# Ranking antibody variants against a RelE/ParE family toxin

The target is a RelE/ParE family toxin from a type II toxin-antitoxin system of Flavobacteriales, and the binder is an antibody Fv. All structures and binding outcomes here are predictions, with no experimental measurements behind them.

Target sequence: MRIIWSSKAETDLYNIIGYIHEYSPLNAKKVLKSILEFSETFANRPYKYQKEEFFNDESVRRAVTYSYRIVYKIYKEDIKILRVFNTRQQPNKI

Starting design: VH: QVQLVQSGAEVKKPGSSVKVSCKASGGIFSSMVYSWVRQAPGQGLEYLGYILVIIGTTNYNEKFKGRVTITADKSTSTAYMELSSLRSEDTAVYYCARAKLDLSSRKIGIDVWGQGTMVTVSS VL: DVVMTQSPLSLPVTLGQPASISCRSSQSLYRPNNGNFLNWFQQRPGQSPRRLIYKASLRSSGVPDRFSGSGSGTDFTLKISRVEAEDVGVYYCMQAFHDPLTFGQGTKLEIK

Here is the predicted structure of the unmutated complex.
């Protein structure tokens, strides 16, 4: 299974990392590595993490690592990263 | 359409430094990896290092560590490579090259190349 | 450093005939679920390199379909099904898996 990043998920990630980098370049590197390593594990057990209830779709999953939530969708040959959030923020606002 | 336009040819004396610029157009500059590769006359390709623009992280080939500095200026969409303590064997065409960071694998690559900048080091 | 070894280093070919270039890596370039991190570049005389093949077998946009890449792990091949005059130049493989990035020595393709 391939991991693919949507344009929106890439933007989410770059915004999060860019913000951290302004205050701590070392922590920005650490967080970037952590998020990418975590997303790589989704290919092994795609249904391991819970359903993302906002989508009401069994193929859309939610994985939480430390301070970040990753929302992804399972396809036949691919896993597509849809969004990345700070866990203190809701997917649909505020 | 991505274009990488490099600064012009330079002639330098041994012991001096050179700074080559690489201006990018097309694509999102901050999401890219800029690599530097050189080619001595009649020789093959030699990797110098890269910069991951989003976090400013650099990685240098050990052969050049201490002499090479790679930077990026987001406001001008320009990457730079500076090579110090020049010697005659540093005479080469210096290429900038670009790729999008592969977020799925965290591997960098090389996709698009600049036109090259000839640097001649002679006494 | 990962050593990339190309063979042959000089490749004279008759127009219209096939050509094949081998590239061997001192370490595996294969990653499960991501494939092989091996690129092929063409450098025509007096020009900067251009990417032909990435991930061992994927053709870059605008590259003619007479170019193909194959192989996995440590052994890779670039094939040109029918050599044309414009194919003259030097071909390099590059591994993009281990730091630092390293290139093969180059294979000079000439029309005989």
């Amino acid at each position: 299974m391939r991991i693919i990043w949507s344009s929106k998920a890439e933007t989410d990630l770059y915004n999060i990392i860019g913000y951290i980098h302004e205050y701590s370049p070392l922590n920005a590197k650490k967080v970037l590595k952590s998020i990418l390593e975590f997303s790589e594990t989704f290919a092994n057990r795609p249904y391991k993490y819970q359903k993302e209830e906002f989508f009401n779709d069994e193929s859309v999953r939610r994985a939480v690592t430390y301070s970040y939530r990753i929302v992804y969708k399972i396809y036949k040959e691919d896993i597509k990263i849809l969004r990345v959030f700070n866990t203190r923020q809701q997917p649909n606002k505020i | 359409q991505v274009q990488l336009v490099q600064s012009g040819a330079e002639v330098k004396k041994p012991g001096s430094s050179v700074k080559v610029s690489c201006k990018a157009s097309g694509g999102i500059f901050s999401s890219m990896v800029y690599s530097w590769v050189r080619q001595a006359p009649g020789q093959g390709l030699e990797y110098l290092g890269y910069i991951l623009v989003i976090i400013g992280t650099t990685n240098y080939n050990e052969k050049f560590k201490g002499r090479v500095t790679i930077t990026a200026d987001k406001s001008t969409s320009t990457a730079y490579m500076e090579l110090s303590s020049l010697r005659s064997e540093d005479t080469a065409v210096y290429y900038c090259a670009r790729a999008k960071l592969d977020l799925s694998s965290r591997k960098i690559g090389i996709d698009v190349w600049g036109q090259g900048t000839m640097v001649t080091v002679s006494s | 450093d990962v050593v990339m070894t190309q063979s042959p280093l000089s490749l004279p070919v008759t127009l219209g005939q096939p050509a094949s270039i081998s590239c061997r890596s001192s370490q595996s370039l294969y990653r499960p679920n991501n494939g092989n991190f091996l690129n092929w570049f063409q450098q025509r005389p007096g020009q900067s390199p251009r990417r032909l093949i990435y991930k061992a077998s994927l053709r870059s946009s605008g590259v003619p379909d007479r170019f193909s890449g194959s192989g996995s792990g440590t052994d890779f091949t670039l094939k040109i099904s029918r050599v044309e005059a414009e194919d003259v130049g030097v071909y390099y493989c590059m591994q993009a898996f281990h730091d630092p990035l390293t290139f093969g020595q180059g294979t000079k393709l000439e029309i005989k």

Residues are numbered sequentially along each chain, not by an antibody numbering scheme.

The starting design sits mostly on the toxin's helices. Heavy-chain Ser31 in CDR-H1 rests on target Tyr14. In CDR-H2, heavy-chain Ile54 lies against target Tyr14 and Ile17, while Ile55 nestles among target His21, Ala28, Lys29 and Leu32 and makes a backbone hydrogen bond to His21.

In CDR-H3, heavy-chain Lys100 forms a salt bridge with target Glu10, and heavy-chain Leu103 fits among target Trp5, Glu10, Leu13 and Leu36. Heavy-chain Arg106 leans on target Leu36 and pairs with Glu37 and Glu40. Light-chain Asn33 contacts target Met1 and hydrogen-bonds to its backbone.

Each trial is compared with the parent sequence, meaning the best design so far.

1. Heavy-chain p.Ser104Asp: the predicted interaction with the target suffers. This CDR-H3 serine grazes target Ile3, Trp5 and Glu40, and the variant has no reliable pose. Aspartate may be too large here, or its charge may be unwelcome near Glu40.

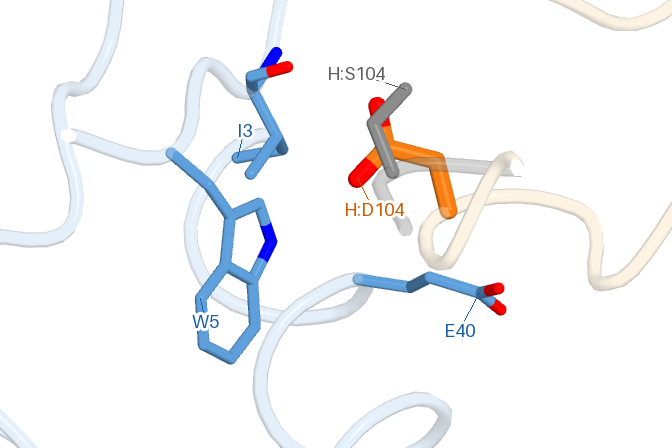
Heavy-chain p.Ser104Asp is overlaid on the parent pose near target Ile3, Trp5 and Glu40, with the old side chain gray, the new one orange and target residues blue. Dashes in these pictures mark polar contacts in a single prediction; only those that persist from model to model count as bonds in the text.

2. Heavy-chain p.Ser31Ile/p.Leu52Val/p.Arg106His with light-chain p.Arg31Lys is predicted to be affinity-lowering. In the parent, heavy-chain Ser31 meets target Tyr14, heavy-chain Leu52 has no steady partner, and light-chain Arg31 skims target Glu40. The variant cannot be placed with confidence. A shorter, mostly neutral histidine probably cannot sustain the salt bridges of heavy-chain Arg106, but no single mutation can be blamed.

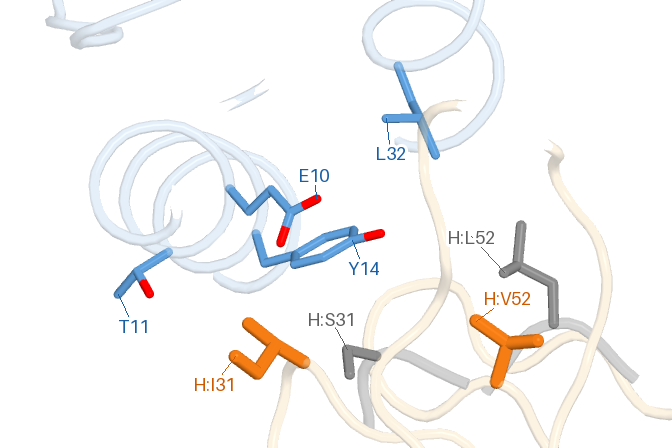
Heavy-chain p.Ser31Ile/p.Leu52Val is shown with target Glu10, Thr11, Tyr14 and Leu32.

3. Heavy-chain p.Gly56Val is predicted to bind far more tightly than the parent sequence. Both glycine and valine only brush target His21, so the contacts do not explain the gain. Valine may restrict the flexibility of CDR-H2. The mutation is carried forward.

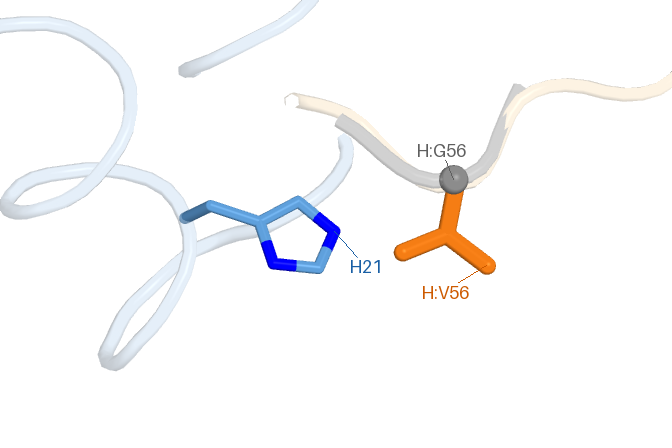
Heavy-chain p.Gly56Val is shown beside target His21.

4. Against the target, heavy-chain p.Arg106Ser is expected to perform far worse than the parent sequence. Arginine lies along target Leu36 and Glu37 and forms salt bridges with Glu37 and Glu40. Serine has neither the reach nor the charge, which plausibly explains why the variant finds no dependable pose.

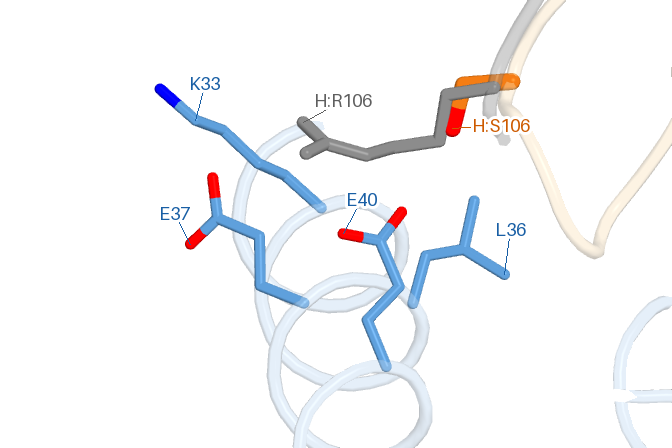
Heavy-chain p.Arg106Ser is shown with target Lys33, Leu36, Glu37 and Glu40.

5. The heavy-chain p.Ser104Thr variant shows greatly reduced predicted binding. Serine now rests against target Ile3, on a strand. Threonine keeps that contact and adds a hydrogen bond to the Ile3 backbone, so the contacts do not account for the loss. Taken with the aspartate result, this suggests little tolerance for side chains larger than serine.

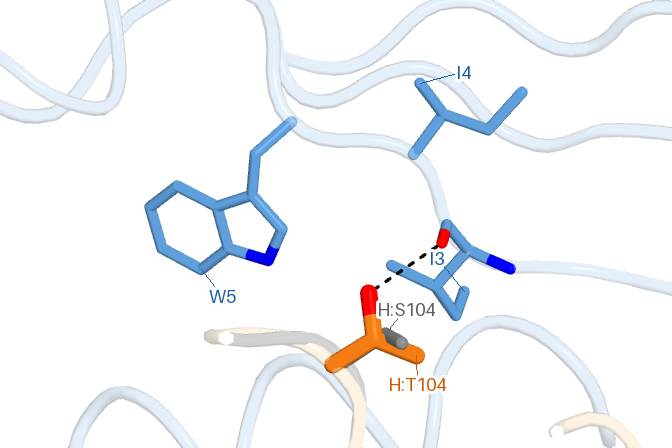
Heavy-chain p.Ser104Thr is shown with target Ile3, Ile4 and Trp5.

6. Heavy-chain p.Leu101Thr/p.Leu103Met: the modelled interaction suffers badly. Leu101 lightly touches target Tyr14 and Leu36, while Leu103 occupies the largely hydrophobic patch of target Trp5, Glu10, Leu13 and Leu36. The variant's placement is uncertain. Polar threonine may support the loop less well, or flexible methionine may fit the patch less snugly.

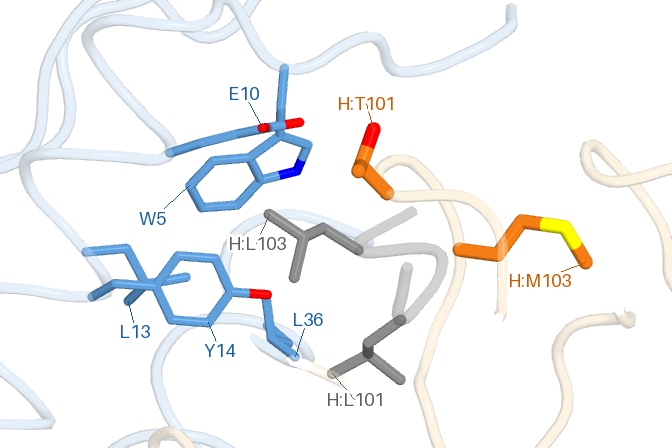
Heavy-chain p.Leu101Thr/p.Leu103Met is overlaid on the parent pose with target Trp5, Glu10, Leu13, Tyr14 and Leu36.

7. Heavy-chain p.Ile54Leu is computed to be affinity-lowering. Both isomers lie against target Tyr14 and Ile17, so the contacts give no reason. With size and hydrophobicity nearly equal, isoleucine's branch next to the backbone may be what suits the site.

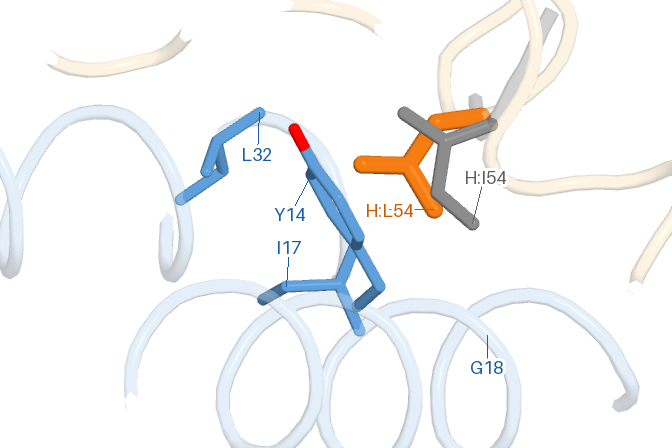
Heavy-chain p.Ile54Leu is shown with target Tyr14, Ile17, Gly18 and Leu32.

8. Heavy-chain p.Leu52Asp is predicted to bind far more loosely than the parent sequence. Leucine makes only glancing contact with target Leu32, yet no convincing pose emerges with aspartate. A charge may be costly beside this nonpolar surface, or may disturb CDR-H2.

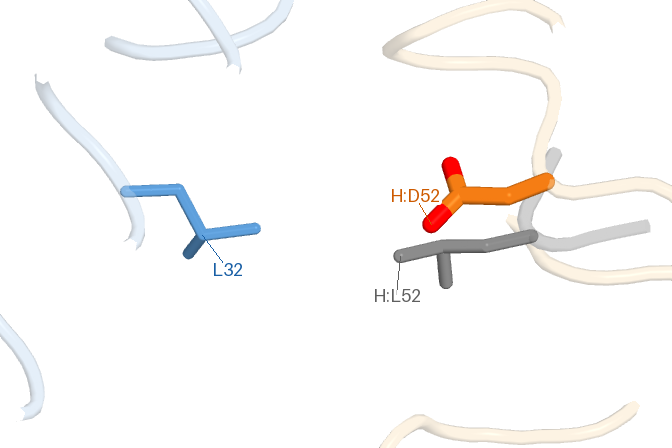
Heavy-chain p.Leu52Asp is shown beside target Leu32.

9. Heavy-chain p.Ile54Tyr/p.Ser105Tyr is expected to perform much worse than the parent sequence. Ile54 sits against target Tyr14 and Ile17, whereas heavy-chain Ser105 hardly reaches target Glu40. The variant has no settled pose. Either new ring could crowd the interface, and this trial cannot separate them.

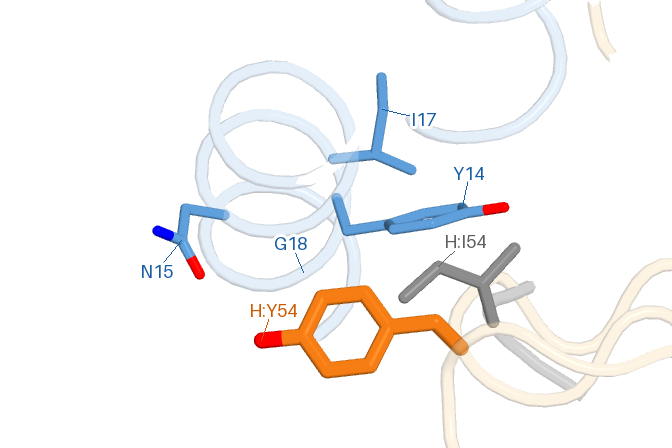
Heavy-chain p.Ile54Tyr is shown with target Tyr14, Asn15, Ile17 and Gly18.

10. Heavy-chain p.Ile54Tyr alone shows sharply reduced predicted binding. Isoleucine's fit against target Tyr14 and Ile17 again gives way to an uncertain pose, probably because tyrosine is too bulky so close to the helix. This mutation could account for the previous result, leaving the effect of heavy-chain p.Ser105Tyr unknown.

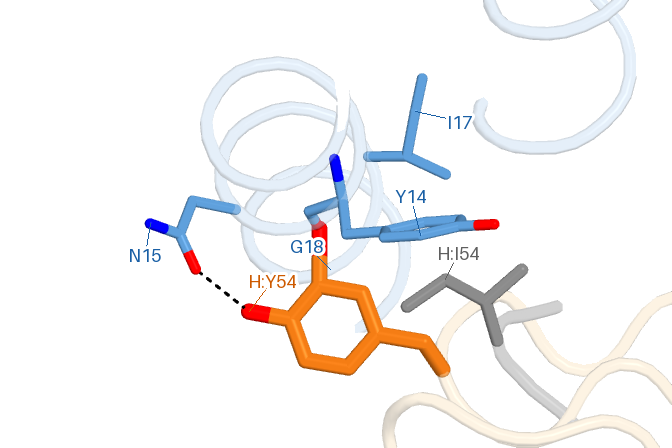
The single mutation heavy-chain p.Ile54Tyr is shown with target Tyr14, Asn15, Ile17 and Gly18.

11. Heavy-chain p.Ile55Glu/p.Leu101Gln: the predicted interaction suffers severely. Ile55 lodges among target His21, Ala28, Lys29 and Leu32, and heavy-chain Leu101 skirts target Tyr14 and Leu36. The variant cannot be reliably positioned. Stripping water from these polar replacements probably costs more than any pairing of glutamate with Lys29 could repay.

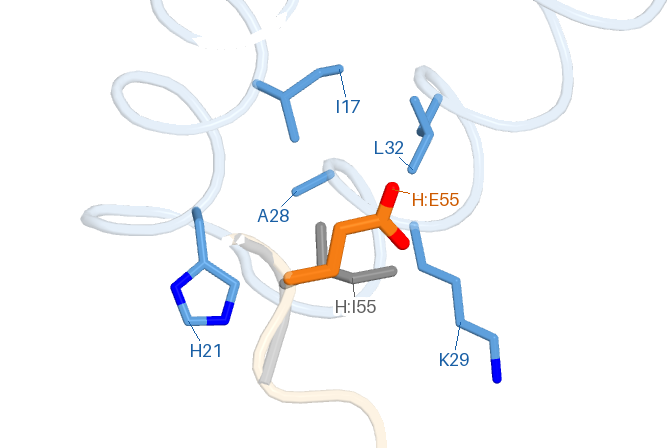
Heavy-chain p.Ile55Glu is overlaid on the parent pose with target Ile17, His21, Ala28, Lys29 and Leu32.

12. Heavy-chain p.Ile54Arg/p.Ile55Arg/p.Ser104Asn/p.Ser105His is predicted to be strongly affinity-lowering. The isoleucines cover the helical surface around target Ile17 and Leu32, while the serines meet target Ile3 and, faintly, Glu40. No trustworthy pose results. Long, charged arginines seem poorly suited to that hydrophobic surface, though the serine replacements may contribute.

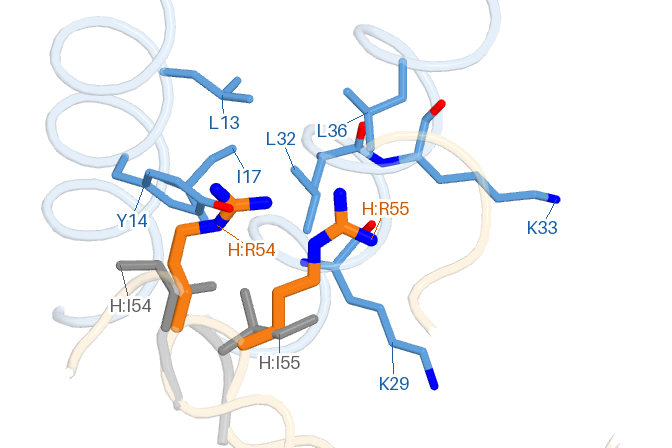
Heavy-chain p.Ile54Arg/p.Ile55Arg is overlaid on the parent pose with target residues including Tyr14, Ile17, Lys29 and Leu32.

13. Heavy-chain p.Ser31Arg/p.Val56Leu is predicted to bind far more tightly than the parent sequence. Arginine keeps serine's contact with target Tyr14 and extends to Thr11, which it touches and hydrogen-bonds. Leucine settles against target His21, which valine only brushed. Longer reach plausibly helps at both sites, although their shares are unresolved. Both mutations are carried forward.

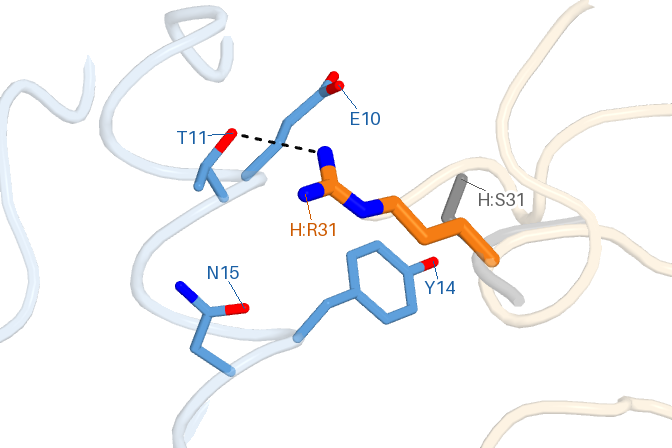
Heavy-chain p.Ser31Arg is shown with target Glu10, Thr11, Tyr14 and Asn15.

14. Against the target, heavy-chain p.Ile55Trp is expected to perform far worse than the parent sequence. Isoleucine now fits among target His21, Ala28 and Lys29, with a backbone hydrogen bond to His21. Tryptophan leaves the pose unresolved, suggesting that this site limits size even for a hydrophobic residue.

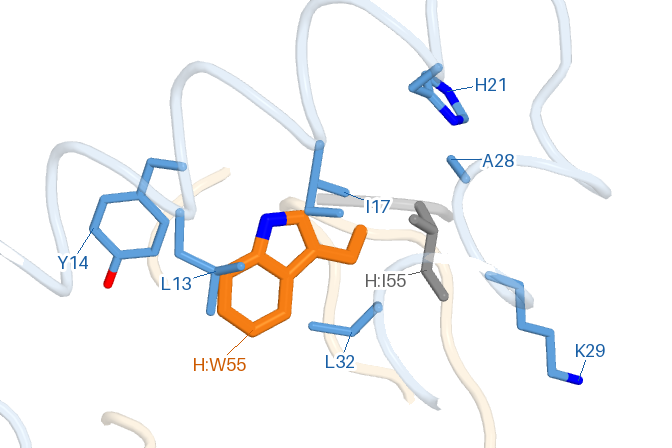
Heavy-chain p.Ile55Trp is shown with target residues including His21, Ala28, Lys29 and Leu32.

15. The heavy-chain p.Ile55Val/p.Ser104Asp variant shows reduced predicted binding. Valine retains the backbone hydrogen bond and the contacts with target His21 and Ala28, but trades Lys29 for Leu32. Aspartate touches target Ile3 as serine does. Since this aspartate is unfavorable alone in trial 1, valine is not necessarily at fault.

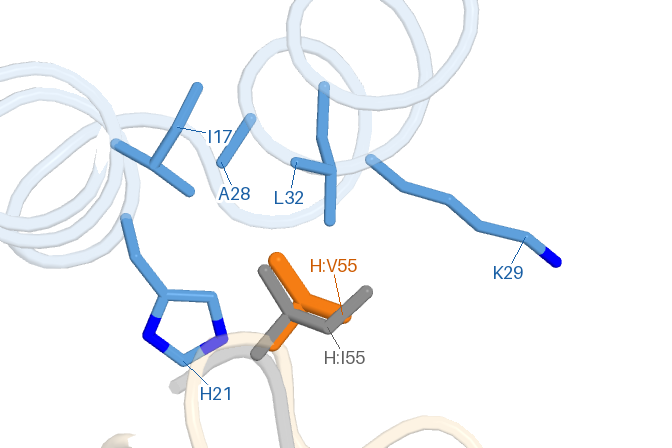
Heavy-chain p.Ile55Val is shown with target Ile17, His21, Ala28, Lys29 and Leu32.

16. Heavy-chain p.Leu101Arg: the computed interaction suffers greatly. Leucine only grazes target Tyr14 and Leu36, but the arginine variant has no credible pose. Like the combinations containing threonine or glutamine here, it suggests that a nonpolar residue helps hold CDR-H3 in shape.

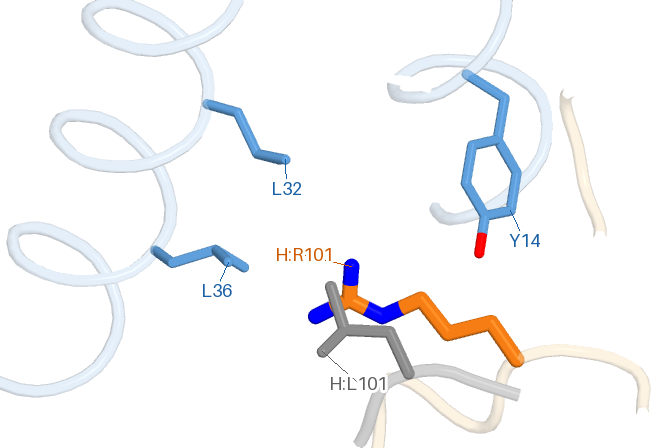
Heavy-chain p.Leu101Arg is shown with target Tyr14, Leu32 and Leu36.

17. Heavy-chain p.Arg31Leu with light-chain p.Arg31Asn is predicted to be strongly affinity-lowering. The heavy-chain arginine engages target Thr11 and Tyr14, while the light-chain arginine has no lasting target contact. The variant's pose is uncertain. Leucine's inability to form the side-chain hydrogen bond to Thr11 is a plausible cause, but an indirect light-chain effect remains possible.

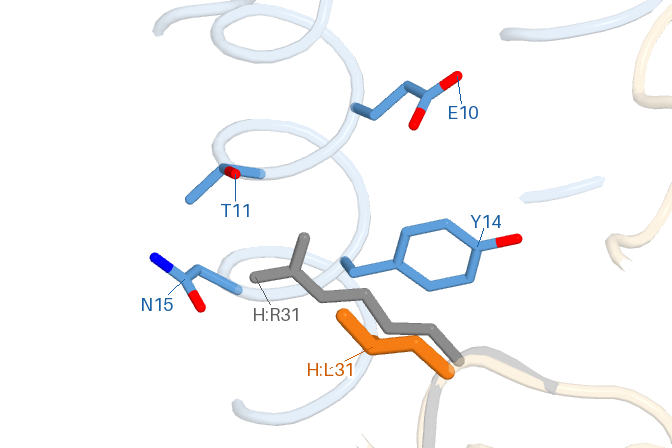
Heavy-chain p.Arg31Leu is overlaid on the parent pose with target Glu10, Thr11, Tyr14 and Asn15.

18. Heavy-chain p.Thr57Asp/p.Leu103Phe/p.Gly109Ser with light-chain p.Ala96Asn is predicted to bind more tightly than the parent sequence. Aspartate lies against target Lys29 and forms a salt bridge, where threonine scarcely made contact. Phenylalanine keeps leucine's partners, target Trp5, Glu10, Leu13, Tyr14 and Leu36, and may fill this partly aromatic patch more fully. The other two positions have no steady target contact before or after. Elsewhere, heavy-chain Arg31 gains a backbone hydrogen bond to target Tyr14, heavy-chain Ile54 reaches target Gly18, and heavy-chain Ser104 loses its packing against target Ile3. No mutation can be credited alone, and all four are kept.

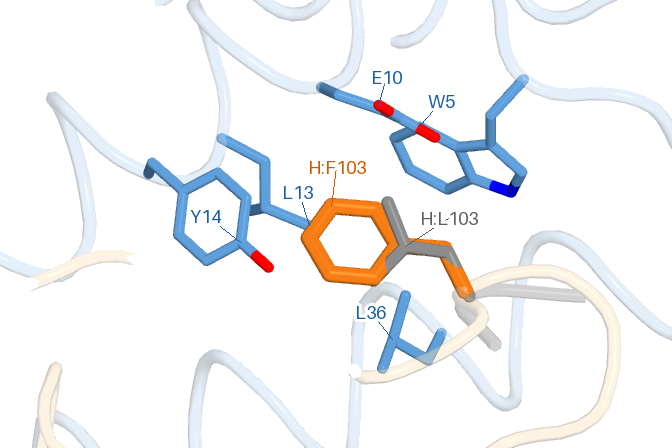
Heavy-chain p.Leu103Phe is shown with target Trp5, Glu10, Leu13, Tyr14 and Leu36.

The trial 18 variant is the best overall, with predicted binding far better than the start. Relative to the start, it carries heavy-chain p.Ser31Arg/p.Gly56Leu/p.Thr57Asp/p.Leu103Phe/p.Gly109Ser and light-chain p.Ala96Asn.

Final design: VH: QVQLVQSGAEVKKPGSSVKVSCKASGGIFSRMVYSWVRQAPGQGLEYLGYILVIILDTNYNEKFKGRVTITADKSTSTAYMELSSLRSEDTAVYYCARAKLDFSSRKISIDVWGQGTMVTVSS VL: DVVMTQSPLSLPVTLGQPASISCRSSQSLYRPNNGNFLNWFQQRPGQSPRRLIYKASLRSSGVPDRFSGSGSGTDFTLKISRVEAEDVGVYYCMQNFHDPLTFGQGTKLEIK

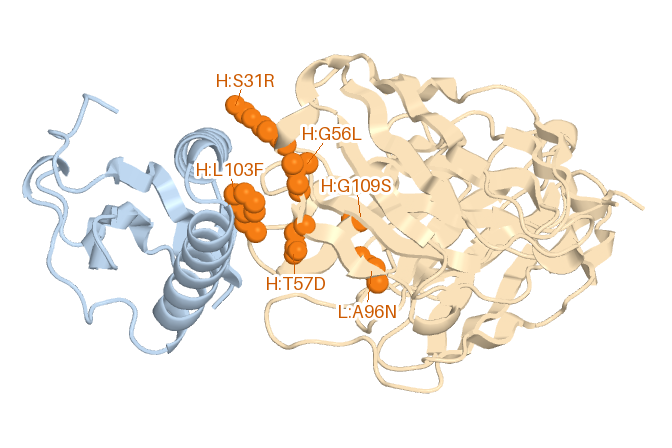
The final complex is shown with the target pale blue, the binder pale orange and side chains that differ from the start as orange spheres.

Against this target, the predictions favor a closely fitted hydrophobic center on the heavy chain. Ile54 and Ile55 lie on the helices, Leu56 meets target His21, and phenylalanine or leucine at 103 covers the patch around target Trp5 and Leu36. Heavy-chain Leu52 and Leu101 appear worth keeping despite their light contact.

Around that center, the favored design has matched polar partners. Heavy-chain Arg31 reaches target Thr11 and Tyr14, heavy-chain Asp57 pairs with target Lys29, and heavy-chain Arg106 pairs with target Glu37 and Glu40. Heavy-chain Ser104 and light-chain Asn33 hydrogen-bond to the target backbone at Ile3 and Met1, respectively. Support for Arg31, Leu56, Asp57 and Phe103 in the heavy chain comes only from combined mutations.

The predictions disfavor large rings at heavy-chain positions 54 and 55, and even leucine at 54. They also argue against charged residues at 52, 54, 55 or 101, enlarging Ser104, and giving up the long, positive side chain at 106.